Mutating a minibinder against a DUF3783 domain-containing protein

The target is a DUF3783 domain-containing protein from Fournierella sp.

Target sequence: MKARIHPAAPIALVWNFTPETSGWPALAAACKEAGLELRQVGSAEAGVNVGRLCGIPGSSDAALLLHLEPDAYPPALILYGLAEPALDRLLAALRGSGVRLPLKAVVTPTNQKWPLCELLAELTAERQALENPGS

Starting minibinder: QPYPFTLYEDEEGRLVLEIRRDISPSALAEAIRRVSAFLRRRGEPDLAERMRRWLIREYPPAFQ

Predicted structure:
């Protein structure tokens, strides 16, 4: 008998990317293959810490509902619960599909305490620095 | 809209914050104080500080 040790279900949070966005079927298929629950996040989630959004036990119950438009940050994919080989396969599948997700992050013990809006802001700033080095 | 921000608690106990993009520095400072007080009363001082920093980042002239 093989035992599976998955204390929490893997989840993918996606910002500024909807079923009407080009590439949604490819993202949904990649997430299904990886065993990820795919969840859209928006203004209702922006003031909630990432750990709570991912269902991590012990995460803060506090919630702040922000009015934050989707275009405040580029499309983002935030991943929790994949081992590194599965993560690598997922990212390779997305690259091969041509899905445009400029921001990507994995959830860590550090950033799971951040409100979603902070994580999005940091990813955006990091991307801008890479696109305009030495500016 | 006549008010620079709207702040209220919904039926589920969540603090709802809407901020006009042209908010004055003094009005933004008041919004941040109220958000911080709310989160600290809920036992969330770290989240309160992170939200304060994020609000300052989006509207930096208010806290020079």
């Amino acid at each position: 008998m093989k035992a599976r040790i998955h204390p929490a279900a893997p989840i993918a949070l996606v910002w500024n990317f909807t079923p009407e966005t080009s590439g949604w079927p490819a993202l949904a298929a990649a997430c299904k293959e990886a065993g990820l629950e795919l969840r859209q996040v928006g203004s209702a989630e922006a003031g909630v810490n990432v750990g709570r959004l991912c269902g991590i036990p012990g995460s803060s119950d506090a919630a702040l509902l922000l009015h934050l438009e989707p275009d405040a940050y580029p499309p983002a994919l935030i991943l929790y619960g994949l081992a590194e080989p599965a993560l690598d396969r997922l990212l390779a599948a997305l690259r091969g599909s041509g899905v445009r997700l400029p921001l990507k992050a994995v959830v860590t013990p550090t950033n799971q305490k951040w409100p979603l809006c902070e994580l999005l802001a940091e990813l955006t700033a990091e991307r801008q620095a890479l696109e305009n080095p030495g500016s | 809209q006549p008010y620079p921000f709207t702040l209220y608690e919904d039926e589920e106990g969540r603090l709802v914050l809407e901020i006009r993009r042209d908010i004055s520095p003094s009005a933004l400072a008041e919004a941040i104080r109220r958000v911080s007080a709310f989160l600290r009363r809920r036992g969330e001082p770290d989240l309160a500080e992170r939200m304060r920093r994020w609000l300052i980042r989006e509207y930096p002239p208010a806290f020079q």

Nothing here was measured in an experiment; all structures and binding effects are computational predictions.

1. Does R14Y undermine what the starting design, our first reference, already does well? Prediction: Yes, severely. Arg14, on the binder's second strand, rests against target Ala63. With tyrosine there, the complex cannot be modelled reliably. A rigid, uncharged ring may be a poor substitute for arginine's flexible, charged chain, though there are no new contacts to confirm this. The reference stays.

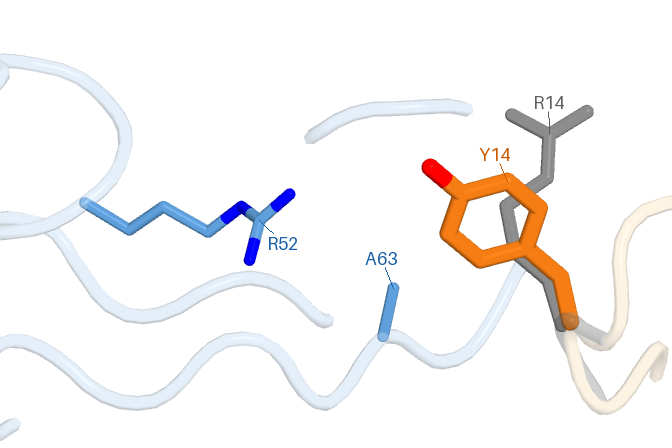
R14Y beside target Arg52 and Ala63, with the old side chain gray, the new one orange and target residues blue. Only one of the repeated predictions is pictured each time, with dashes for its possible hydrogen bonds; the text counts only contacts that most of the models share.

2. Which better describes the L17F candidate: a stronger binder than the reference, or a weaker one? Prediction: Neither; it binds about equally well. Binder Leu17 makes a backbone hydrogen bond with target Leu65 and lies against Leu66. Phenylalanine keeps both contacts and also reaches target Leu64. Elsewhere, binder Glu58 loses its hydrogen bond to target Tyr73 and replaces binder Arg57 in packing against target Ala121. Either hydrophobic side chain seems to suit this leucine-rich surface, and Leu17 is retained.

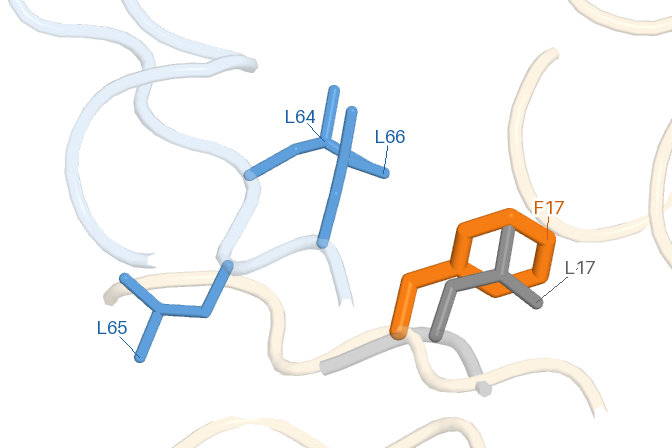
L17F with target Leu64, Leu65 and Leu66.

3. Which binds the target more tightly, the E18H candidate or the reference? Prediction: The E18H candidate. On the binder's second strand, glutamate and histidine both sit against target His67. Binder Arg14 shifts from target Ala63 to Leu65, and binder Met51 loses touch with target Leu66. These changes do not clearly explain the gain, although one histidine ring may pack well against another. E18H enters the reference.

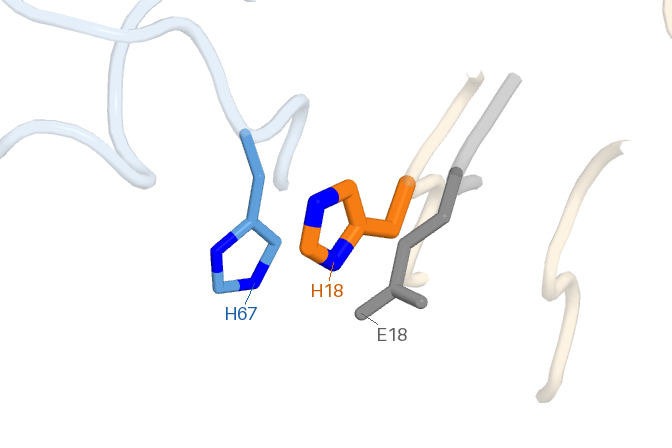
E18H next to target His67.

4. In which direction do L15R and W54F together shift affinity? Prediction: Sharply downward. Binder Leu15 packs against target Leu64 and pairs its backbone with Leu65. Trp54, in the binder's second helix, contacts target Leu66, Leu68 and Cys117, and hydrogen bonds to Tyr73 and the Cys117 backbone. The candidate has no dependable bound structure. Arginine brings charge to a hydrophobic contact, while phenylalanine is smaller than tryptophan and lacks its ring NH, so either could be responsible. Both are dropped.

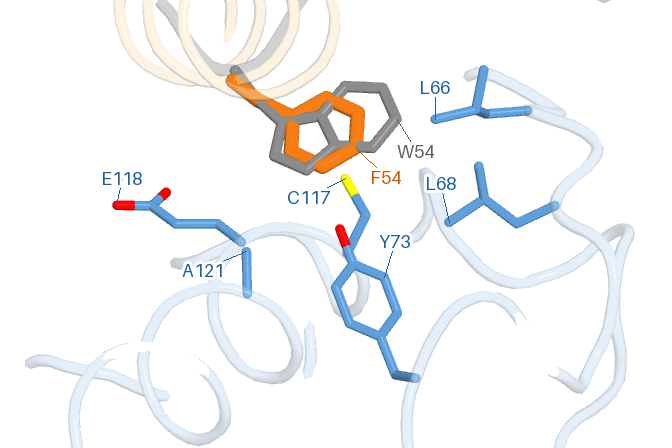
W54F among target Leu66, Leu68, Tyr73, Cys117, Glu118 and Ala121.

5. Could D10E weaken the interaction with the target? Prediction: Unlikely; it should stay similar. Asp10, on the binder's first strand, only grazes target Leu65, and glutamate makes no lasting contact. Binder Arg14 and Phe38 pick up contacts with target Ala63, to no evident benefit. Exchanging one acid for another at the fringe seems to matter little, and Asp10 remains.

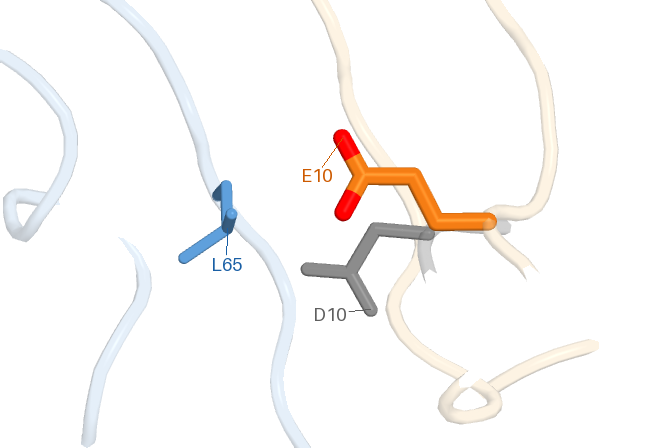
D10E near target Leu65.

6. Does combining L15Q with L39M undermine the reference's hold on the target? Prediction: Yes, badly. In the reference, binder Leu15 lies against target Leu64, and Leu39, in the binder's first helix, touches target Ala62. The candidate cannot be placed on the target with confidence. Polar glutamine is a plausible mismatch for Leu64, but its effect cannot be separated from that of the methionine. Neither mutation is kept.

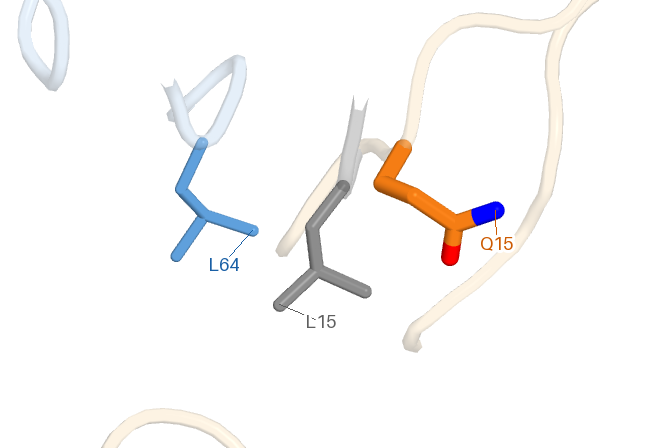
L15Q beside target Leu64.

7. Is the L15F candidate a stronger binder than the reference, or a weaker one? Prediction: A weaker one. Phenylalanine preserves the backbone hydrogen bond to target Leu65 but loses the packing that binder Leu15 had with target Leu64. This mutation comes alone, and it suggests that being hydrophobic is not enough here: leucine's branched shape probably fits where a broad ring does not. Leu15 stays.

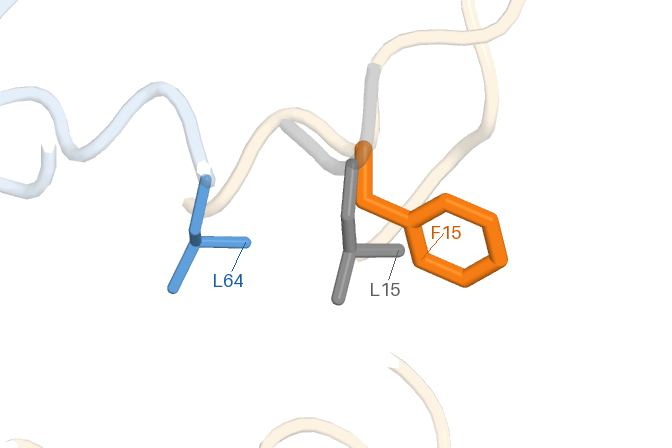
L15F beside target Leu64.

8. Between the E58V candidate and the reference, which binds more tightly? Prediction: The reference, by a wide margin. Glu58, in the binder's second helix, hydrogen bonds to target Tyr73. Valine is short and nonpolar, and hardly reaches that residue. The L17F candidate lost the same bond without an overall cost, so valine's poor fit to a helix may also contribute. Glu58 is retained.

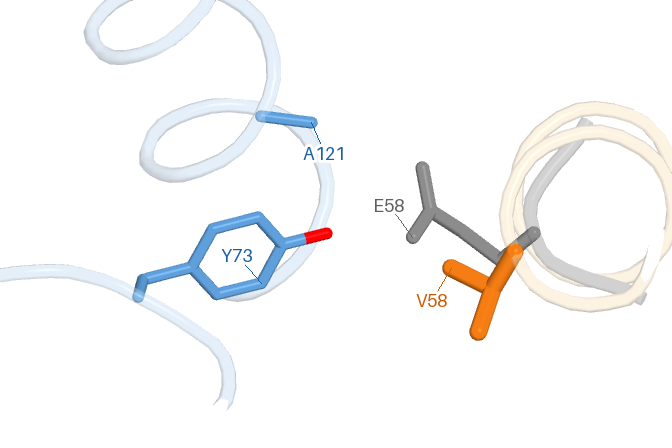
E58V with target Tyr73 and Ala121.

9. Which way does L47R move affinity for the target? Prediction: Upward; affinity likely rises. Leu47, in the binder's second helix, packs against target Pro115. Arginine trades that contact for a salt bridge with target Asp61, hydrogen bonds to Asn49 and the backbones of Gly47 and Asp61, and packing against Ser60. Its long, positive side chain appears well matched to these oxygen-rich loops. Binder Arg14 and Phe38 also gain contact with target Ala63, while binder Glu44 now lies near the like-charged Asp61. L47R is carried forward alongside E18H.

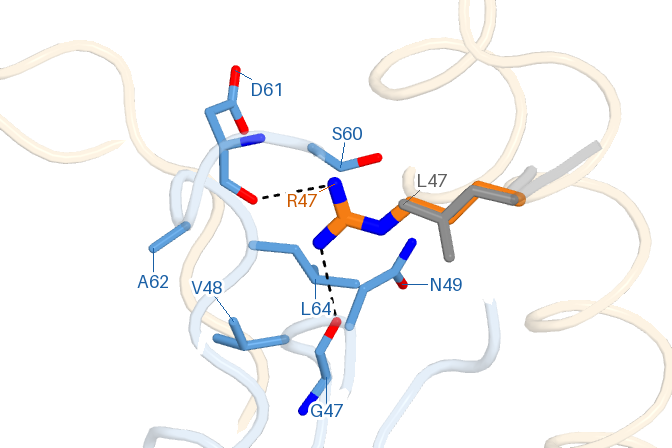
L47R among target Gly47, Val48, Asn49, Ser60, Asp61, Ala62 and Leu64.

10. Could M51I loosen the binder's grip? Prediction: Unlikely; binding should be much the same. Met51, in the binder's second helix, touches target Leu64, Pro115 and Cys117, and isoleucine keeps the first two. Binder Leu39 gains contact with target Leu64, while binder Glu44 loses its hydrogen bond to target Ser60. This nonpolar patch seems to accept either side chain. The reference keeps Met51.

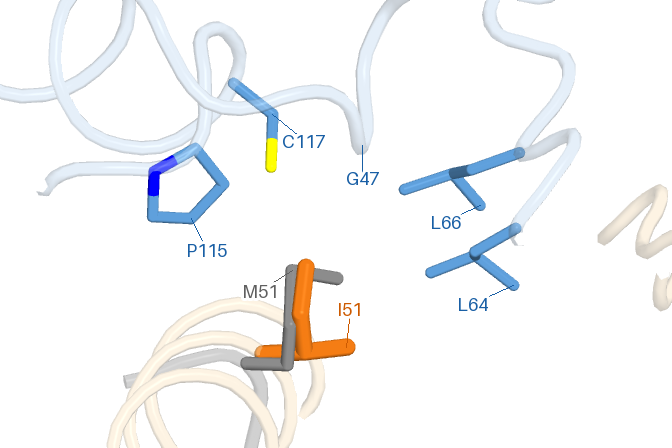
M51I with target Gly47, Leu64, Leu66, Pro115 and Cys117.

11. Does E44F undermine what the reference does well? Prediction: Yes, greatly. Glu44, in the loop between the binder's helices, hydrogen bonds to target Ser60 and sits near Asp61. Phenylalanine removes that pairing of like charges and packs against target Ser60, Asp61 and Ala62. However, binder Arg42 loses its salt bridge to Asp61, binder Arg47 its bond to the Asp61 backbone, and binder Phe38 its contact with target Ala63. New packing, including Arg47 against target Ala62 and Pro115, apparently cannot make up for the disturbed polar network. Glu44 stays.

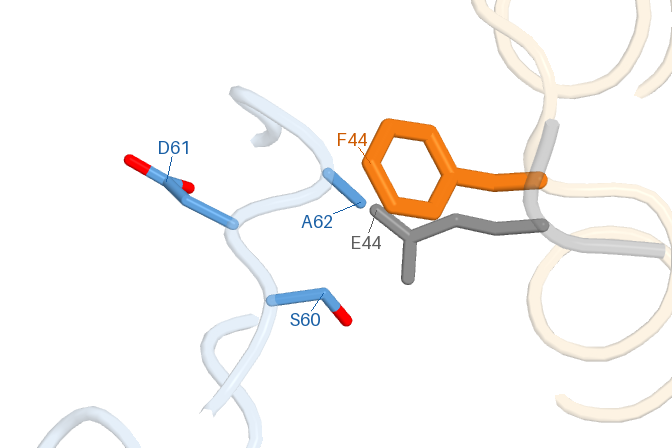
E44F against target Ser60, Asp61 and Ala62.

12. With I23V and P60G together, is the candidate a stronger binder than the reference, or a weaker one? Prediction: A stronger one. Both positions lie in binder loops, and neither makes a stable target contact before or after, so the contacts do not explain the result. A smaller side chain at 23 or a freer backbone at 60 might help the binder settle, but neither can be credited alone. Both join the reference.

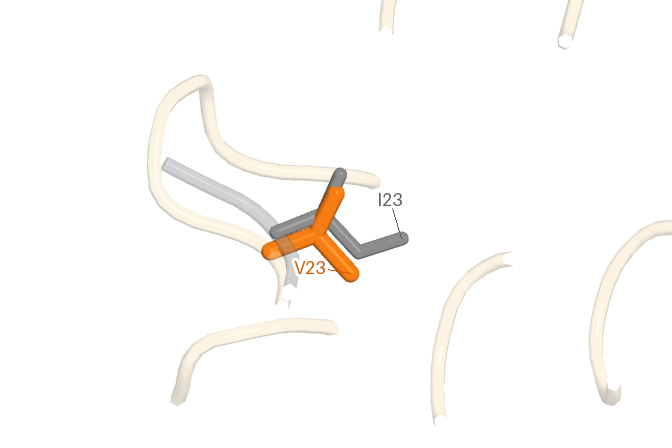
I23V, with no target residue close enough to be drawn.

13. Which holds the target more tightly, the E44K candidate or the reference? Prediction: The reference, by far. Lysine might seem a natural partner for target Asp61, yet it packs there without forming a salt bridge. It keeps the hydrogen bond that binder Glu44 made to target Ser60. Meanwhile, three binder contacts with the target disappear: Arg42 with Asp61, Arg47 with Asn49, and Val35 with Leu64. As with phenylalanine, both arginines lose bonds, suggesting that Glu44 helps position them. The mutation is discarded.

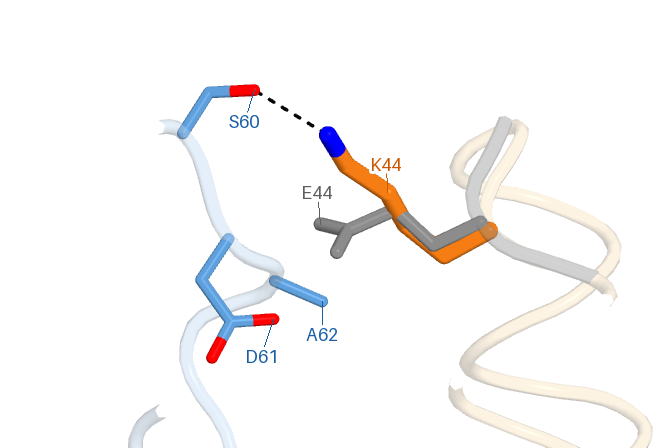
E44K against target Ser60, Asp61 and Ala62.

14. In which direction does F38I shift affinity? Prediction: Steeply downward. Phe38, in the binder's first helix, covers target Ala63. With isoleucine, no trustworthy bound arrangement emerges. The shorter, branched side chain may fail to reach the small alanine, or may unsettle the binder's own helix. Phe38 is kept.

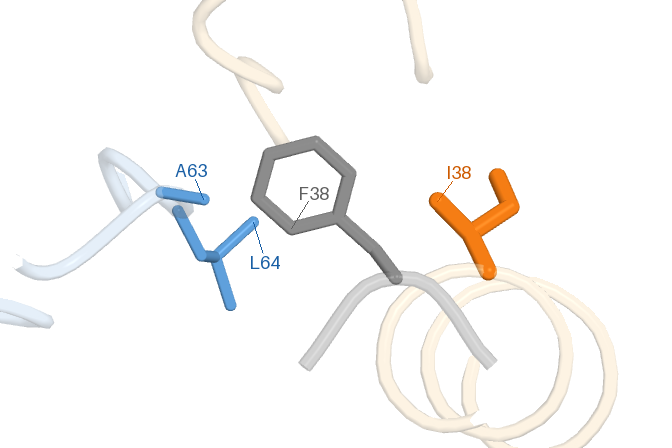
F38I near target Ala63 and Leu64.

15. Could L15M combined with R42Y weaken the interaction? Prediction: Yes, it likely weakens it a great deal. Binder Leu15 now forms backbone hydrogen bonds with target Ala63 and Leu65 while packing against Leu64, and Arg42, in the binder's first helix, forms a salt bridge with target Asp61. How the candidate would sit on the target is uncertain. Tyrosine cannot supply that salt bridge, and methionine changes the shape offered to Leu64; either or both may matter. The reference is unchanged.

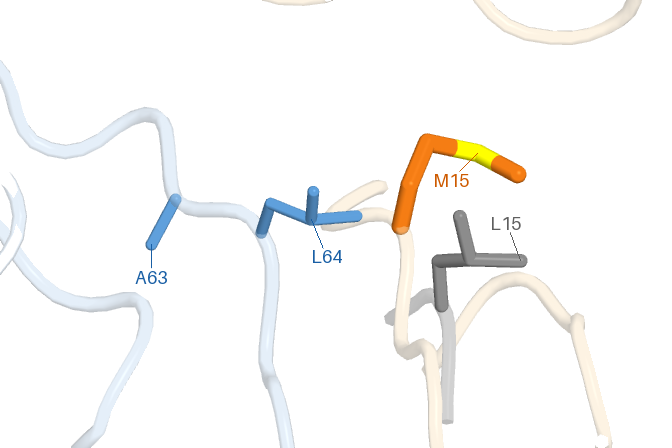
L15M beside target Ala63 and Leu64.

16. Does R40E undermine the reference's binding? Prediction: No, the candidate keeps pace. Position 40 is in the binder's first helix, and neither arginine nor glutamate there engages the target consistently. That probably explains why even a charge reversal is tolerated. With no gain, Arg40 remains.

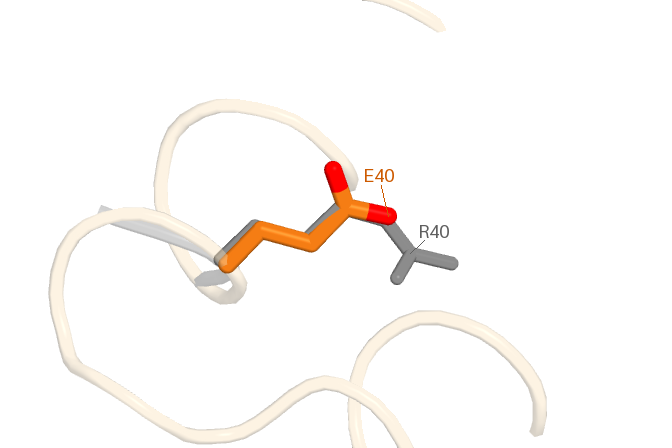
R40E, with no target residue near enough to be shown.

17. Do L15H and E44D together make a stronger binder than the reference, or a weaker one? Prediction: A much weaker one. Histidine puts a polar ring where binder Leu15 met target Leu64. Aspartate keeps the charge of binder Glu44 but shortens the side chain that reached target Ser60. The modelled complex is too uncertain to reveal new contacts, and since both positions have been sensitive to single mutations, the loss cannot be assigned to either. Neither is adopted.

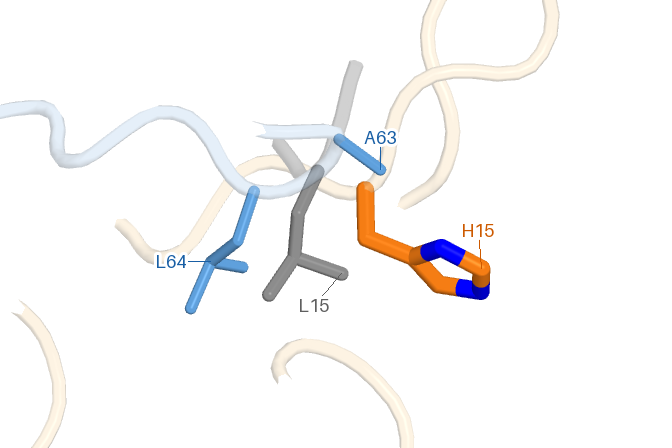
L15H beside target Ala63 and Leu64.

The best design overall carries E18H, I23V, L47R and P60G. It is predicted to bind far better than the starting design, with a confidently modelled interface.

Final minibinder: QPYPFTLYEDEEGRLVLHIRRDVSPSALAEAIRRVSAFLRRRGEPDRAERMRRWLIREYGPAFQ

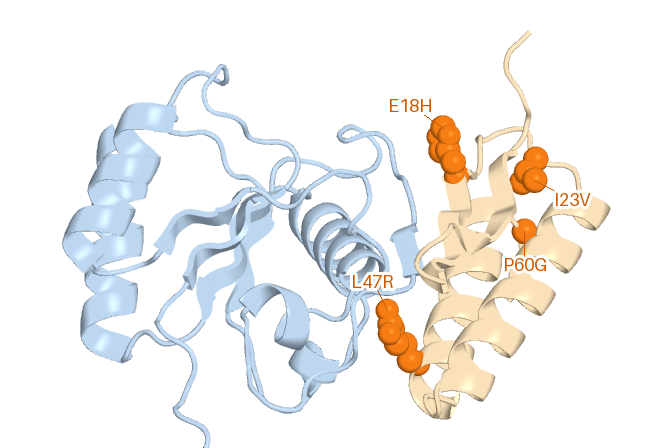
The whole final complex, with the target pale blue, the binder pale orange and side chains that differ from the start as orange spheres.

What does this target want from a binder? The predictions favor a strand that pairs with the target backbone at Ala63, Leu65 and His67. Along that binder strand, they favor arginine over tyrosine at 14, leucine at 15 against target Leu64, either leucine or phenylalanine at 17, and histidine over glutamate at 18.

At the target's polar loops around Asn49, Ser60 and Asp61, the models favor binder Arg47, accompanied by Arg42 and Glu44. Beside these, binder Phe38 covers target Ala63. The binder's second helix supplies nonpolar packing from methionine or isoleucine at 51, a large hydrogen-bonding ring in Trp54, and a polar partner for target Tyr73 in Glu58. Its Arg50 and Arg57 form salt bridges with target Glu118 and Glu122, although neither was varied. Away from the target, the binder pair Val23 and Gly60 is favored, while positions 10 and 40 tolerate the changes tried.

The predictions argue against shortening binder Phe38 or Glu58 to branched hydrophobic residues, and against replacing Leu15, though only phenylalanine was tried there alone. They also argue against exchanging binder Glu44 for phenylalanine or lysine: its charge looks misplaced beside target Asp61, yet both replacements cost the neighboring arginines some of their bonds.